Target, the ATP-binding protein of a Bdellovibrionota peptide ABC transporter: MISIKQLNKSYKVGEITTTIIKELDLNVDQGEFMAIVGPSGSGKSTLLNLIGCLDRPDQGQILIDGTDVTKLTNKESSRFRAEHLGFIFQDFNLIESFTVFENIEFPLSTILKQKNTRAKVESILDAIGMSEQIDKYPDQLSGGQKQRVAVARALVVEPQIILADEPTANLDSLSAQKVLELMKMMQKKFKTTFIFSTHDEKIMRVAERIVTLQDGAIVKDTKEMK

Starting nanobody, numbered sequentially rather than by an antibody scheme: QVQLVESGGGLVQPGGSLRLSCAASGSISRYNVMGWYRQAPGKQRELVAHISSRGSTRYADSVKGRFTISRDNAKNTVYLQMNSLKPEDTAVYYCNEQQILLNEYGFLKPSEYESWGQGTQVTVSS

Modelled complex:
């Protein structure tokens, strides 16, 4: 599914270069439910952004289903993200003036230009337990409900990969656990590869594979432990 | 980049009706939210109603059942039918438009800038 080879990424501010990702190798199989863990500054979000085609590496290669995404033009990259990748963010990124329905439906109509989208959105709302909130606005939802909508929005285009950057950081402990359980249930239902970053060790109970980053390198990977 | 022109305000007796119109021109996104806000003297601007390009509507509690928002997407025009008007509805009514944009990465994001009309006065007095 994902093959990462010799990935390097640095920041340059004036004359100072700070290396964020250091010669990283990682393989992710289809349908994995993987957590990337580590302290702030370890490179978790940078790694997700590189996999998500939101940034380009300085060196190395990223293959997603045989496509070298590091060689895509900006236009090709935008299309690849729209068709193959889904994103879940810490701050939900819901459009406050849109209903729950509109927040979820919009990628289908805007990006994929599909028509007659209601049945698909209703189906995913049923799957996440939010059919009764279809006409509500984000300010009428709890944080956990907002993140459930964000999960549904990411999944509605049926991407191959979901990338979730600190998806529970703005949630209380109980809501965070419920959202993680929802993501795992959805990963099994859609057979989607999930990769998420977190500081929260409670997430280890739900993740099937845990990759630990420190100072831009993998220092532990539960798949490699035998 | 969006210009908004309101019309239809005026003086009306309590219990009367008015219909406001707002025509949008310029670079109009297929996905936007248009609506009406009002501001009485000495008070903060408040939402009256808005309607998305998909037809979803929201109303302030104070106007529910009396006001109806609608839009004509072919004309890029939004309408506010105001029935059973009360003296407390007296205000300057502003048309508003917020575009929902895709950034260069394909994520949906509201525009940092809302477009506002110049306002139209509605006065309800005997």
């Amino acid at each position: 599914m994902i093959s990462i080879k010799q990935l390097n990424k640095s920041y340059k501010v004036g004359e100072i270069t700070t290396t964020i990702i250091k010669e990283l190798d990682l393989n992710v199989d289809q349908g994995e439910f993987m957590a990337i863990v580590g302290p702030s500054g370890s490179g978790k979000s940078t790694l997700l952004n590189l996999i998500g085609c939101l940034d380009r590496p300085d060196q190395g290669q990223i293959l997603i289903d045989g496509t070298d995404v590091t060689k895509l033009t900006n236009k090709e990259s935008s299309r690849f993200r729209a068709e193959h990748l889904g994103f879940i963010f810490q701050d939900f990124n819901l459009i406050e003036s849109f209903t729950v329905f509109e927040n979820i439906e919009f990628p289908l109509s805007t990006i994929l230009k599909q028509k007659n989208t209601r049945a698909k959105v209703e189906s995913i709302l049923d799957a996440i337990g939010m059919s009764e909130q279809i006409d509500k606005y984000p300010d009428q939802l709890s944080g956990g409900q907002k993140q459930r909508v964000a999960v549904a929005r990411a999944l509605v285009v049926e991407p191959q990969i979901i990338l979730a950057d600190e998806p529970t950081a703005n949630l209380d402990s109980l809501s965070a656990q419920k959202v993680l359980e929802l993501m795992k249930m959805m990963q099994k239902k859609f057979k989607t590869t999930f990769i998420f970053s977190t500081h929260d060790e409670k997430i280890m109970r739900v993740a099937e594979r845990i990759v630990t980053l420190q100072d831009g390198a993998i220092v532990k990977d539960t798949k490699e432990m035998k | 980049q969006v210009q908004l022109v309101e019309s239809g305000g005026g003086l009306v007796q309590p219990g009367g009706s008015l219909r406001l119109s707002c025509a949008a021109s310029g670079s109009i996104s297929r996905y936007n939210v248009m609506g009406w806000y009002r501001q009485a003297p000495g008070k903060q601007r408040e939402l009256v109603a808005h309607i998305s390009s998909r037809g979803s509507t929201r109303y302030a509690d104070s106007v529910k059942g009396r006001f109806t928002i609608s839009r004509d997407n072919a004309k890029n025009t939004v309408y506010l039918q105001m029935n059973s008007l009360k003296p407390e509805d007296t205000a300057v009514y502003y048309c508003n438009e917020q575009q929902i944009l895709l950034n260069e990465y394909g994520f949906l994001k509201p525009s940092e800038y809302e477009s506002w009309g110049q306002g139209t006065q509605v006065t309800v007095s005997s």

The site combined a hydrophobic stretch of the target (L54, F87, F89, I95, F98, F106, P107 and I111) with polar residues including R81, S97, E102, E105, Y137 and D139. The nanobody's CDR1 and CDR3 covered mostly the hydrophobic part, while CDR2 met the acidic residues and Y137. All structures and binding effects here came from computation, not experiment.

## Variant 1: position 100

The first substitution was I to E at position 100, where the CDR3 isoleucine lay against target I95 and F98. Computed binding went down sharply, and the complex could not be modelled reliably. A carboxylate probably paid heavily for leaving water to sit between two nonpolar side chains. The starting design remained the parent sequence, the best so far and the basis for the next variant.

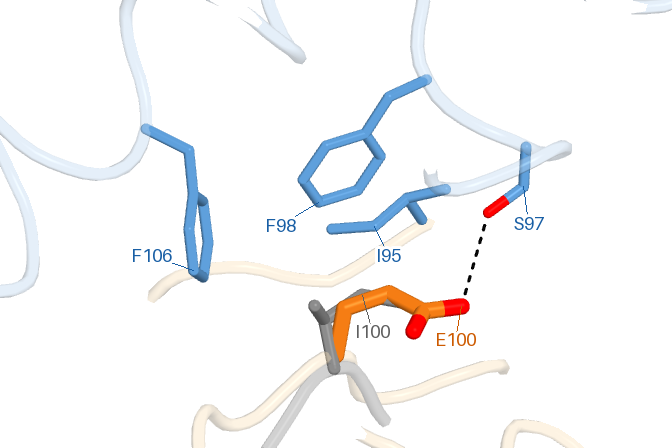
I to E at position 100 near target I95, F98 and F106, with the old side chain gray, the new one orange and target residues blue. The close-ups each come from a single predicted structure, whose polar contacts are dashed; the discussion ignores those that don't recur across predictions.

## Variant 2: position 105

Y to K at position 105 replaced a CDR3 ring that rested on target L54 and R81, with a backbone hydrogen bond to R81. The substitution was predicted to be tolerated but brought no clear gain, so it was not kept. Lysine retained the L54 contact and the hydrogen bond, suggesting that the ring was dispensable.

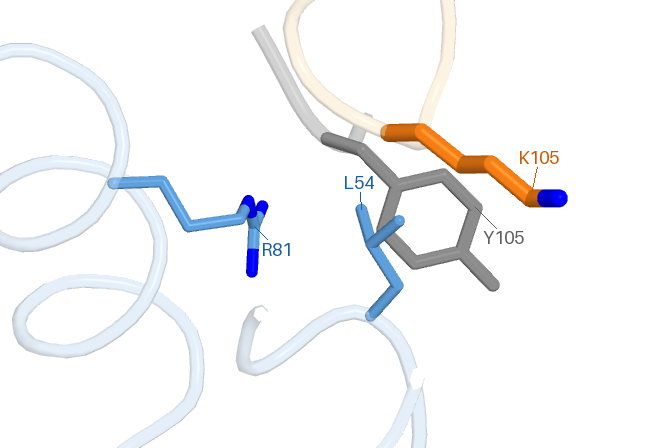
Y to K at position 105, with target L54 and R81.

## Variant 3: positions 52, 54 and 58

CDR2 received S to T at position 52, R to F at position 54 and R to S at position 58. S52 had hydrogen-bonded to target E102, R54 had paired with target E105, and R58 had touched target Y137 while pairing with D139. Together they were predicted to be very damaging. No dependable binding mode emerged, and the variant was dropped. Losing two salt bridges at once was a plausible cause, though no substitution was isolated.

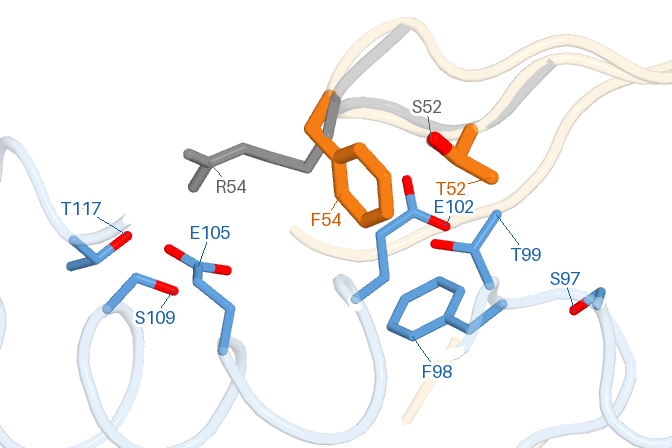
R to F at position 54 and S to T at position 52, overlaid on the parent's pose near target F98, E102 and E105.

## Variant 4: positions 54, 56 and 107

This variant combined R to N at position 54, S to N at position 56 and F to M at position 107. The old residues supplied, respectively, the salt bridge to target E105, a hydrogen bond to target E102, and packing against target L54, F87 and F89. Predicted affinity fell steeply, and the parent sequence stood. With no trustworthy model, the effects of altering the polar pairings and removing the ring could not be separated.

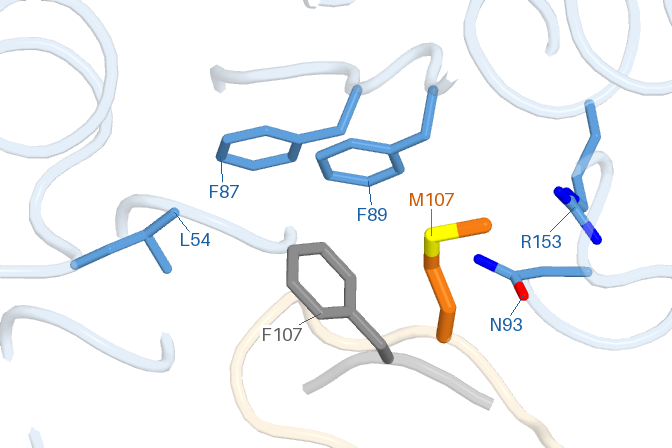
F to M at position 107, with target L54, F87 and F89.

## Variant 5: position 107

F to I at position 107 removed the same CDR3 ring from target L54, F87 and F89, this time alone. Computed binding went up, and the variant became the parent sequence. Isoleucine lay against target R153 instead, and binder Q98 gained a hydrogen bond to target S97. The smaller hydrophobic side chain may have let the loop settle more comfortably.

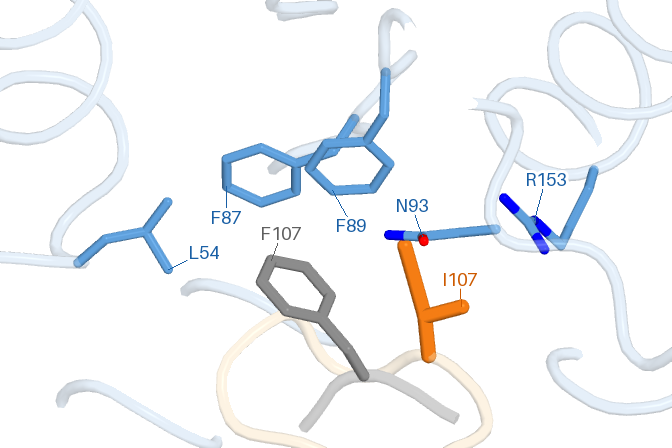
F to I at position 107, with target L54, F87, F89 and R153.

## Variant 6: position 111

S to E at position 111 changed a CDR3 residue with no lasting hold on the target. It was predicted to boost binding and was carried forward. The glutamate made no consistent contact either, and binder I107 moved off target R153, so the contacts did not explain the gain.

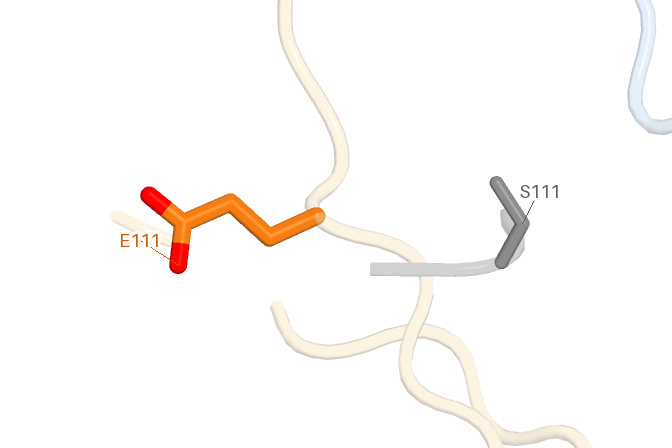
S to E at position 111, with the old binder overlaid on the new pose and no target residue near enough to draw.

## Variant 7: positions 56, 57 and 107

The substitutions were S to T at position 56, T to N at position 57 and I to W at position 107. S56 had bonded to target E102, T57 had grazed target Y137, and I107 by then lay on target F106 and I111. Predicted affinity fell, so none was kept. T56 preserved the bond and added packing on E102, N57 still only brushed Y137, and W107 met target P107 and I111. Tryptophan may have been too bulky, but the CDR2 changes could also have contributed.

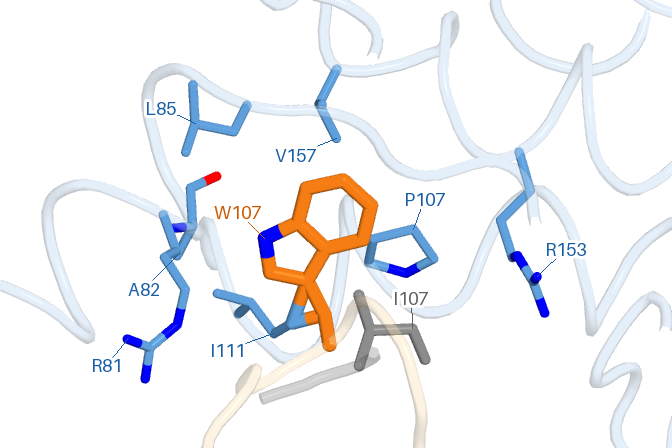
I to W at position 107, with target R81, P107, I111 and R153.

## Variant 8: positions 31, 100 and 105

Aromatic residues were introduced by Y to W at position 31, I to F at position 100 and Y to F at position 105. In the parent sequence, CDR1's Y31 touched target F98 and F106 and hydrogen-bonded to E105. I100 sat on target I95, F98 and F106, and Y105 on target L54.

The combination was predicted to be advantageous and became the new parent sequence. W31 spread across target F98, E102, E105, F106 and S109, hydrogen-bonding to the last. F100 kept the isoleucine's partners, while F105 held L54 and recovered the packing and backbone bond with target R81. Fuller coverage of the surface probably helped, although the credit belonged to the set.

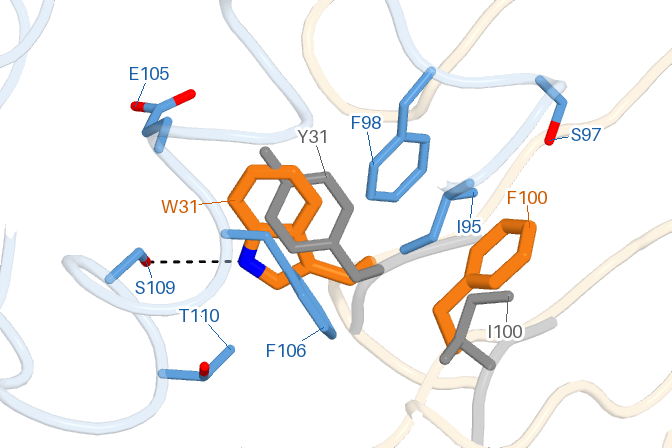
Y to W at position 31 and I to F at position 100, with target I95, F98, E105, F106 and S109.

## Variant 9: positions 54, 100 and 105

Three side chains shrank: R to G at position 54, F to I at position 100 and F to V at position 105. R54 had engaged target E102 and E105, F100 the target's I95, F98 and F106, and F105 its L54 and R81. Computed binding went down a long way, and the variant was discarded. I100 kept the same partners, but G54 had none and V105 scarcely reached L54 and R81. Binder W31 also lost target E102 and E105. Contact seemed to have been given up with nothing gained in return.

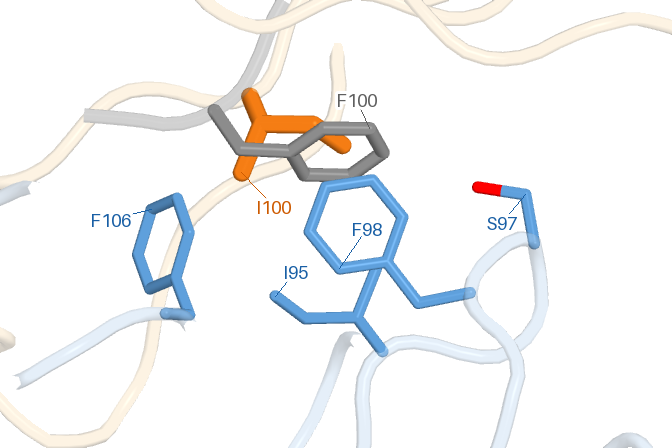
F to I at position 100, with target I95, F98 and F106.

## Variant 10: positions 31, 54 and 105

R to G at position 54 and F to V at position 105 were repeated, now with W to I at position 31. The large side chains being replaced had covered target E102 and E105 (R54), L54 and R81 (F105), and F98, F106 and S109 along with both glutamates (W31). Predicted affinity rose, making this the parent sequence.

The nanobody shifted on the target. I31 kept F98 and F106, G54 only skimmed the surface, and V105 settled onto target L54, F87 and F89, which binder L108 partly vacated. Binder S52 gained target F98, L102 reached target P107, and T57 made a backbone hydrogen bond to target Y137. Variant 9 differed only in having W31 and I100, so the outcome depended on I31, F100 or both. Smaller side chains may have allowed a closer fit in that setting.

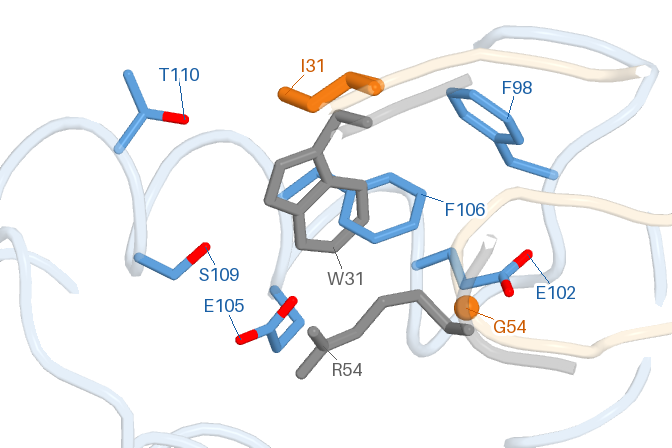
W to I at position 31 and R to G at position 54, with target F98, E102, E105 and F106.

## Variant 11: position 56

S to E at position 56 replaced a CDR2 hydroxyl that hydrogen-bonded to target E102. This was predicted to diminish binding greatly and was not adopted. The glutamate pressed against target T99 and E102 without the bond and came close to target D135. Repulsion between acidic side chains was the likely reason.

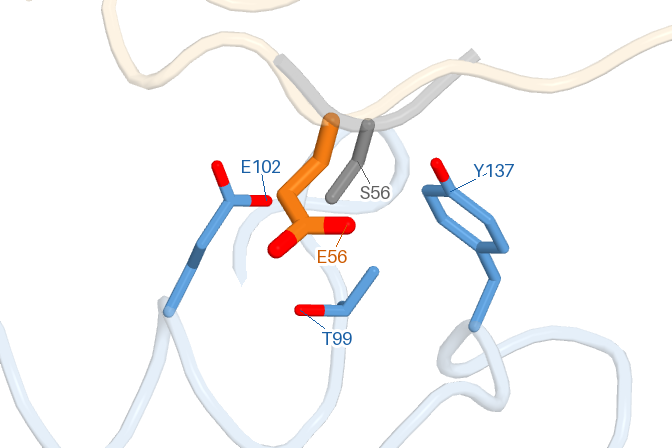
S to E at position 56, with target T99, E102 and Y137.

## Variant 12: positions 52, 103 and 105

Here S to T at position 52 accompanied N to E at position 103 and V to Y at position 105. S52 had touched target F98 and bonded to E102, N103 had no regular partner, and V105 sat on target L54, F87 and F89. Computed binding went down drastically, leaving no credible pose and the parent sequence unchanged. Tyrosine had been accommodated in the starting design but might not have fitted the shifted arrangement. T52 was also suspect, having appeared in variant 3, but was never tested alone.

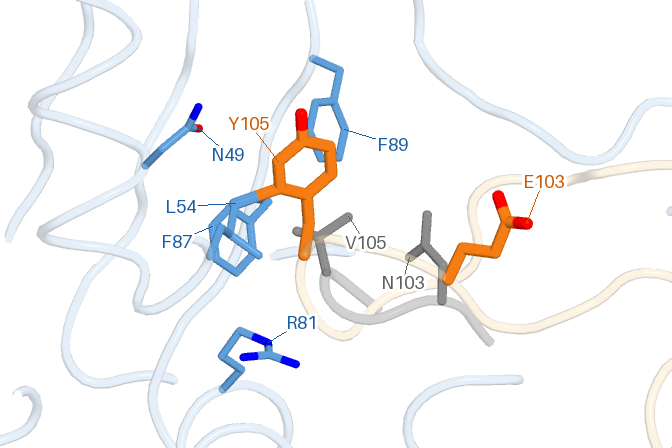
V to Y at position 105 and N to E at position 103, with target L54, R81, F87 and F89.

## Variant 13: positions 30, 31 and 105

The next set was R to G at position 30, I to F at position 31 and V to T at position 105. R30 had no stable contact, I31 lay on target F98 and F106, and V105 on target L54, F87 and F89. Predicted affinity fell substantially, and the set was rejected. The pose moved: G30 stayed clear of the target, F31 traded F106 for E102, and T105 made only glancing contact with target L54 and R81. Threonine resembles valine in shape, so its hydroxyl may have suited the hydrophobic patch poorly, though the CDR1 changes could have shared the blame.

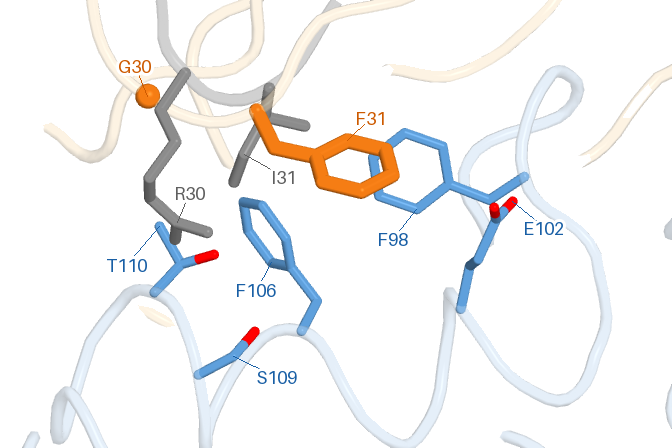
I to F at position 31 and R to G at position 30, with target F98, E102 and F106.

## Variant 14: positions 33, 102 and 107

V to F at position 33 came with L to V at position 102 and I to E at position 107. V33 had rested on target S97 and F98, L102 on target P107, T110 and I111, and I107 on target F89 and N93. The trio was predicted to be severely damaging and was set aside, with no reliable complex to inspect. Crowding at 33, lost reach at 102 or a charge beside target F89 could each have been responsible.

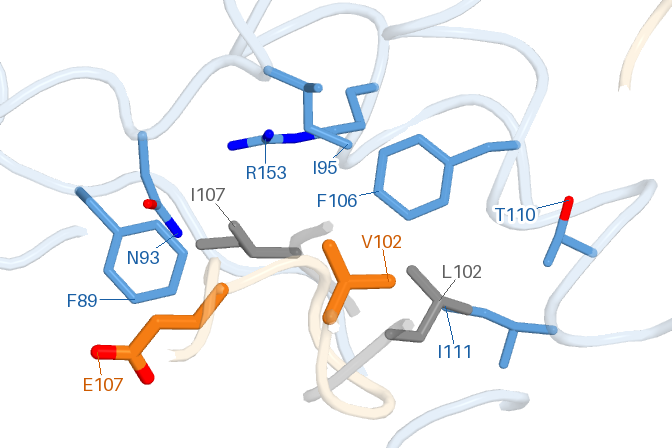
I to E at position 107 and L to V at position 102, with target F89, N93, T110 and I111.

## Variant 15: position 107

I to P at position 107 altered the CDR3 residue lying against target F89 and N93. Computed binding went down, and the parent sequence was retained. The proline found no steady partner and the pose shifted, with binder I31 and S52 leaving target F98 and L102 leaving target I111. Proline's constrained backbone probably reshaped the loop.

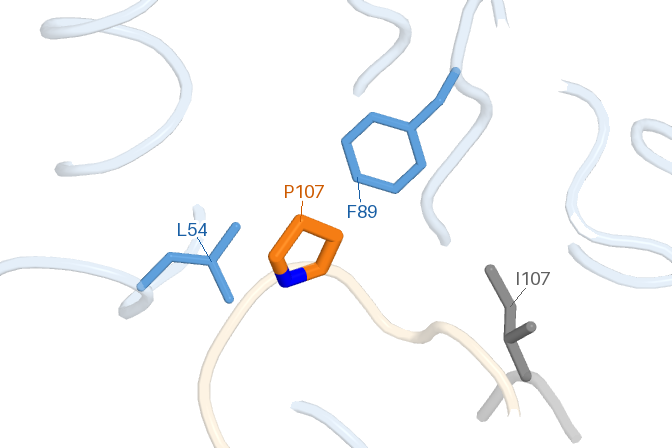
I to P at position 107, with the old binder overlaid on the new pose beside target L54 and F89.

## What the predictions favored

The best design was variant 10: QVQLVESGGGLVQPGGSLRLSCAASGSISRINVMGWYRQAPGKQRELVAHISSGGSTRYADSVKGRFTISRDNAKNTVYLQMNSLKPEDTAVYYCNEQQFLLNEVGILKPEEYESWGQGTQVTVSS

It differed from the start by I31, G54, F100, V105, I107 and E111. Its predicted affinity was far higher, and its interface was modelled with confidence.

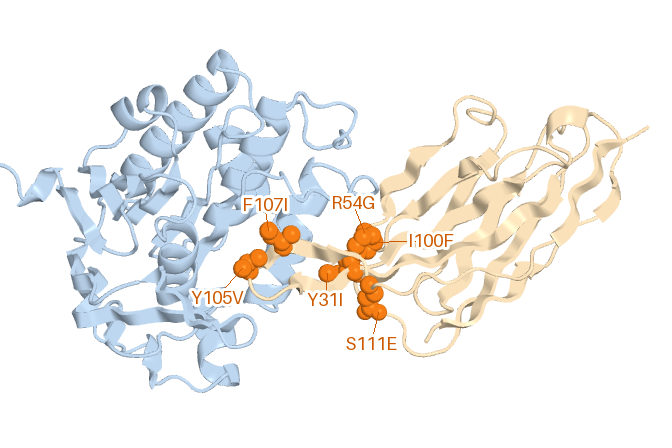
The final complex, with the target pale blue, the binder pale orange and side chains that differ from the start as orange spheres.

The predictions favored hydrophobic side chains over the target's nonpolar stretch: binder I31, V33, F100 and L108 around target F98, L102 against target P107 and I111, and V105 and I107 near target F89. Isoleucine was preferred at 107 over phenylalanine and proline in single substitutions. The best size at 31 and 105 appeared to depend on the pose and on neighbouring substitutions.

On the polar side, the favored design kept small hydroxyl residues at 52 and 56 for target E102, and R58 for target Y137 and D139. The backbones of binder T57 and E104 bonded to target Y137 and R81, and binder K109 to target N93. The salt bridge from position 54 was dispensable in the final pose. The clearest things to avoid were acidic residues at 100, against hydrophobic surface, and at 56, beside the target's own acids.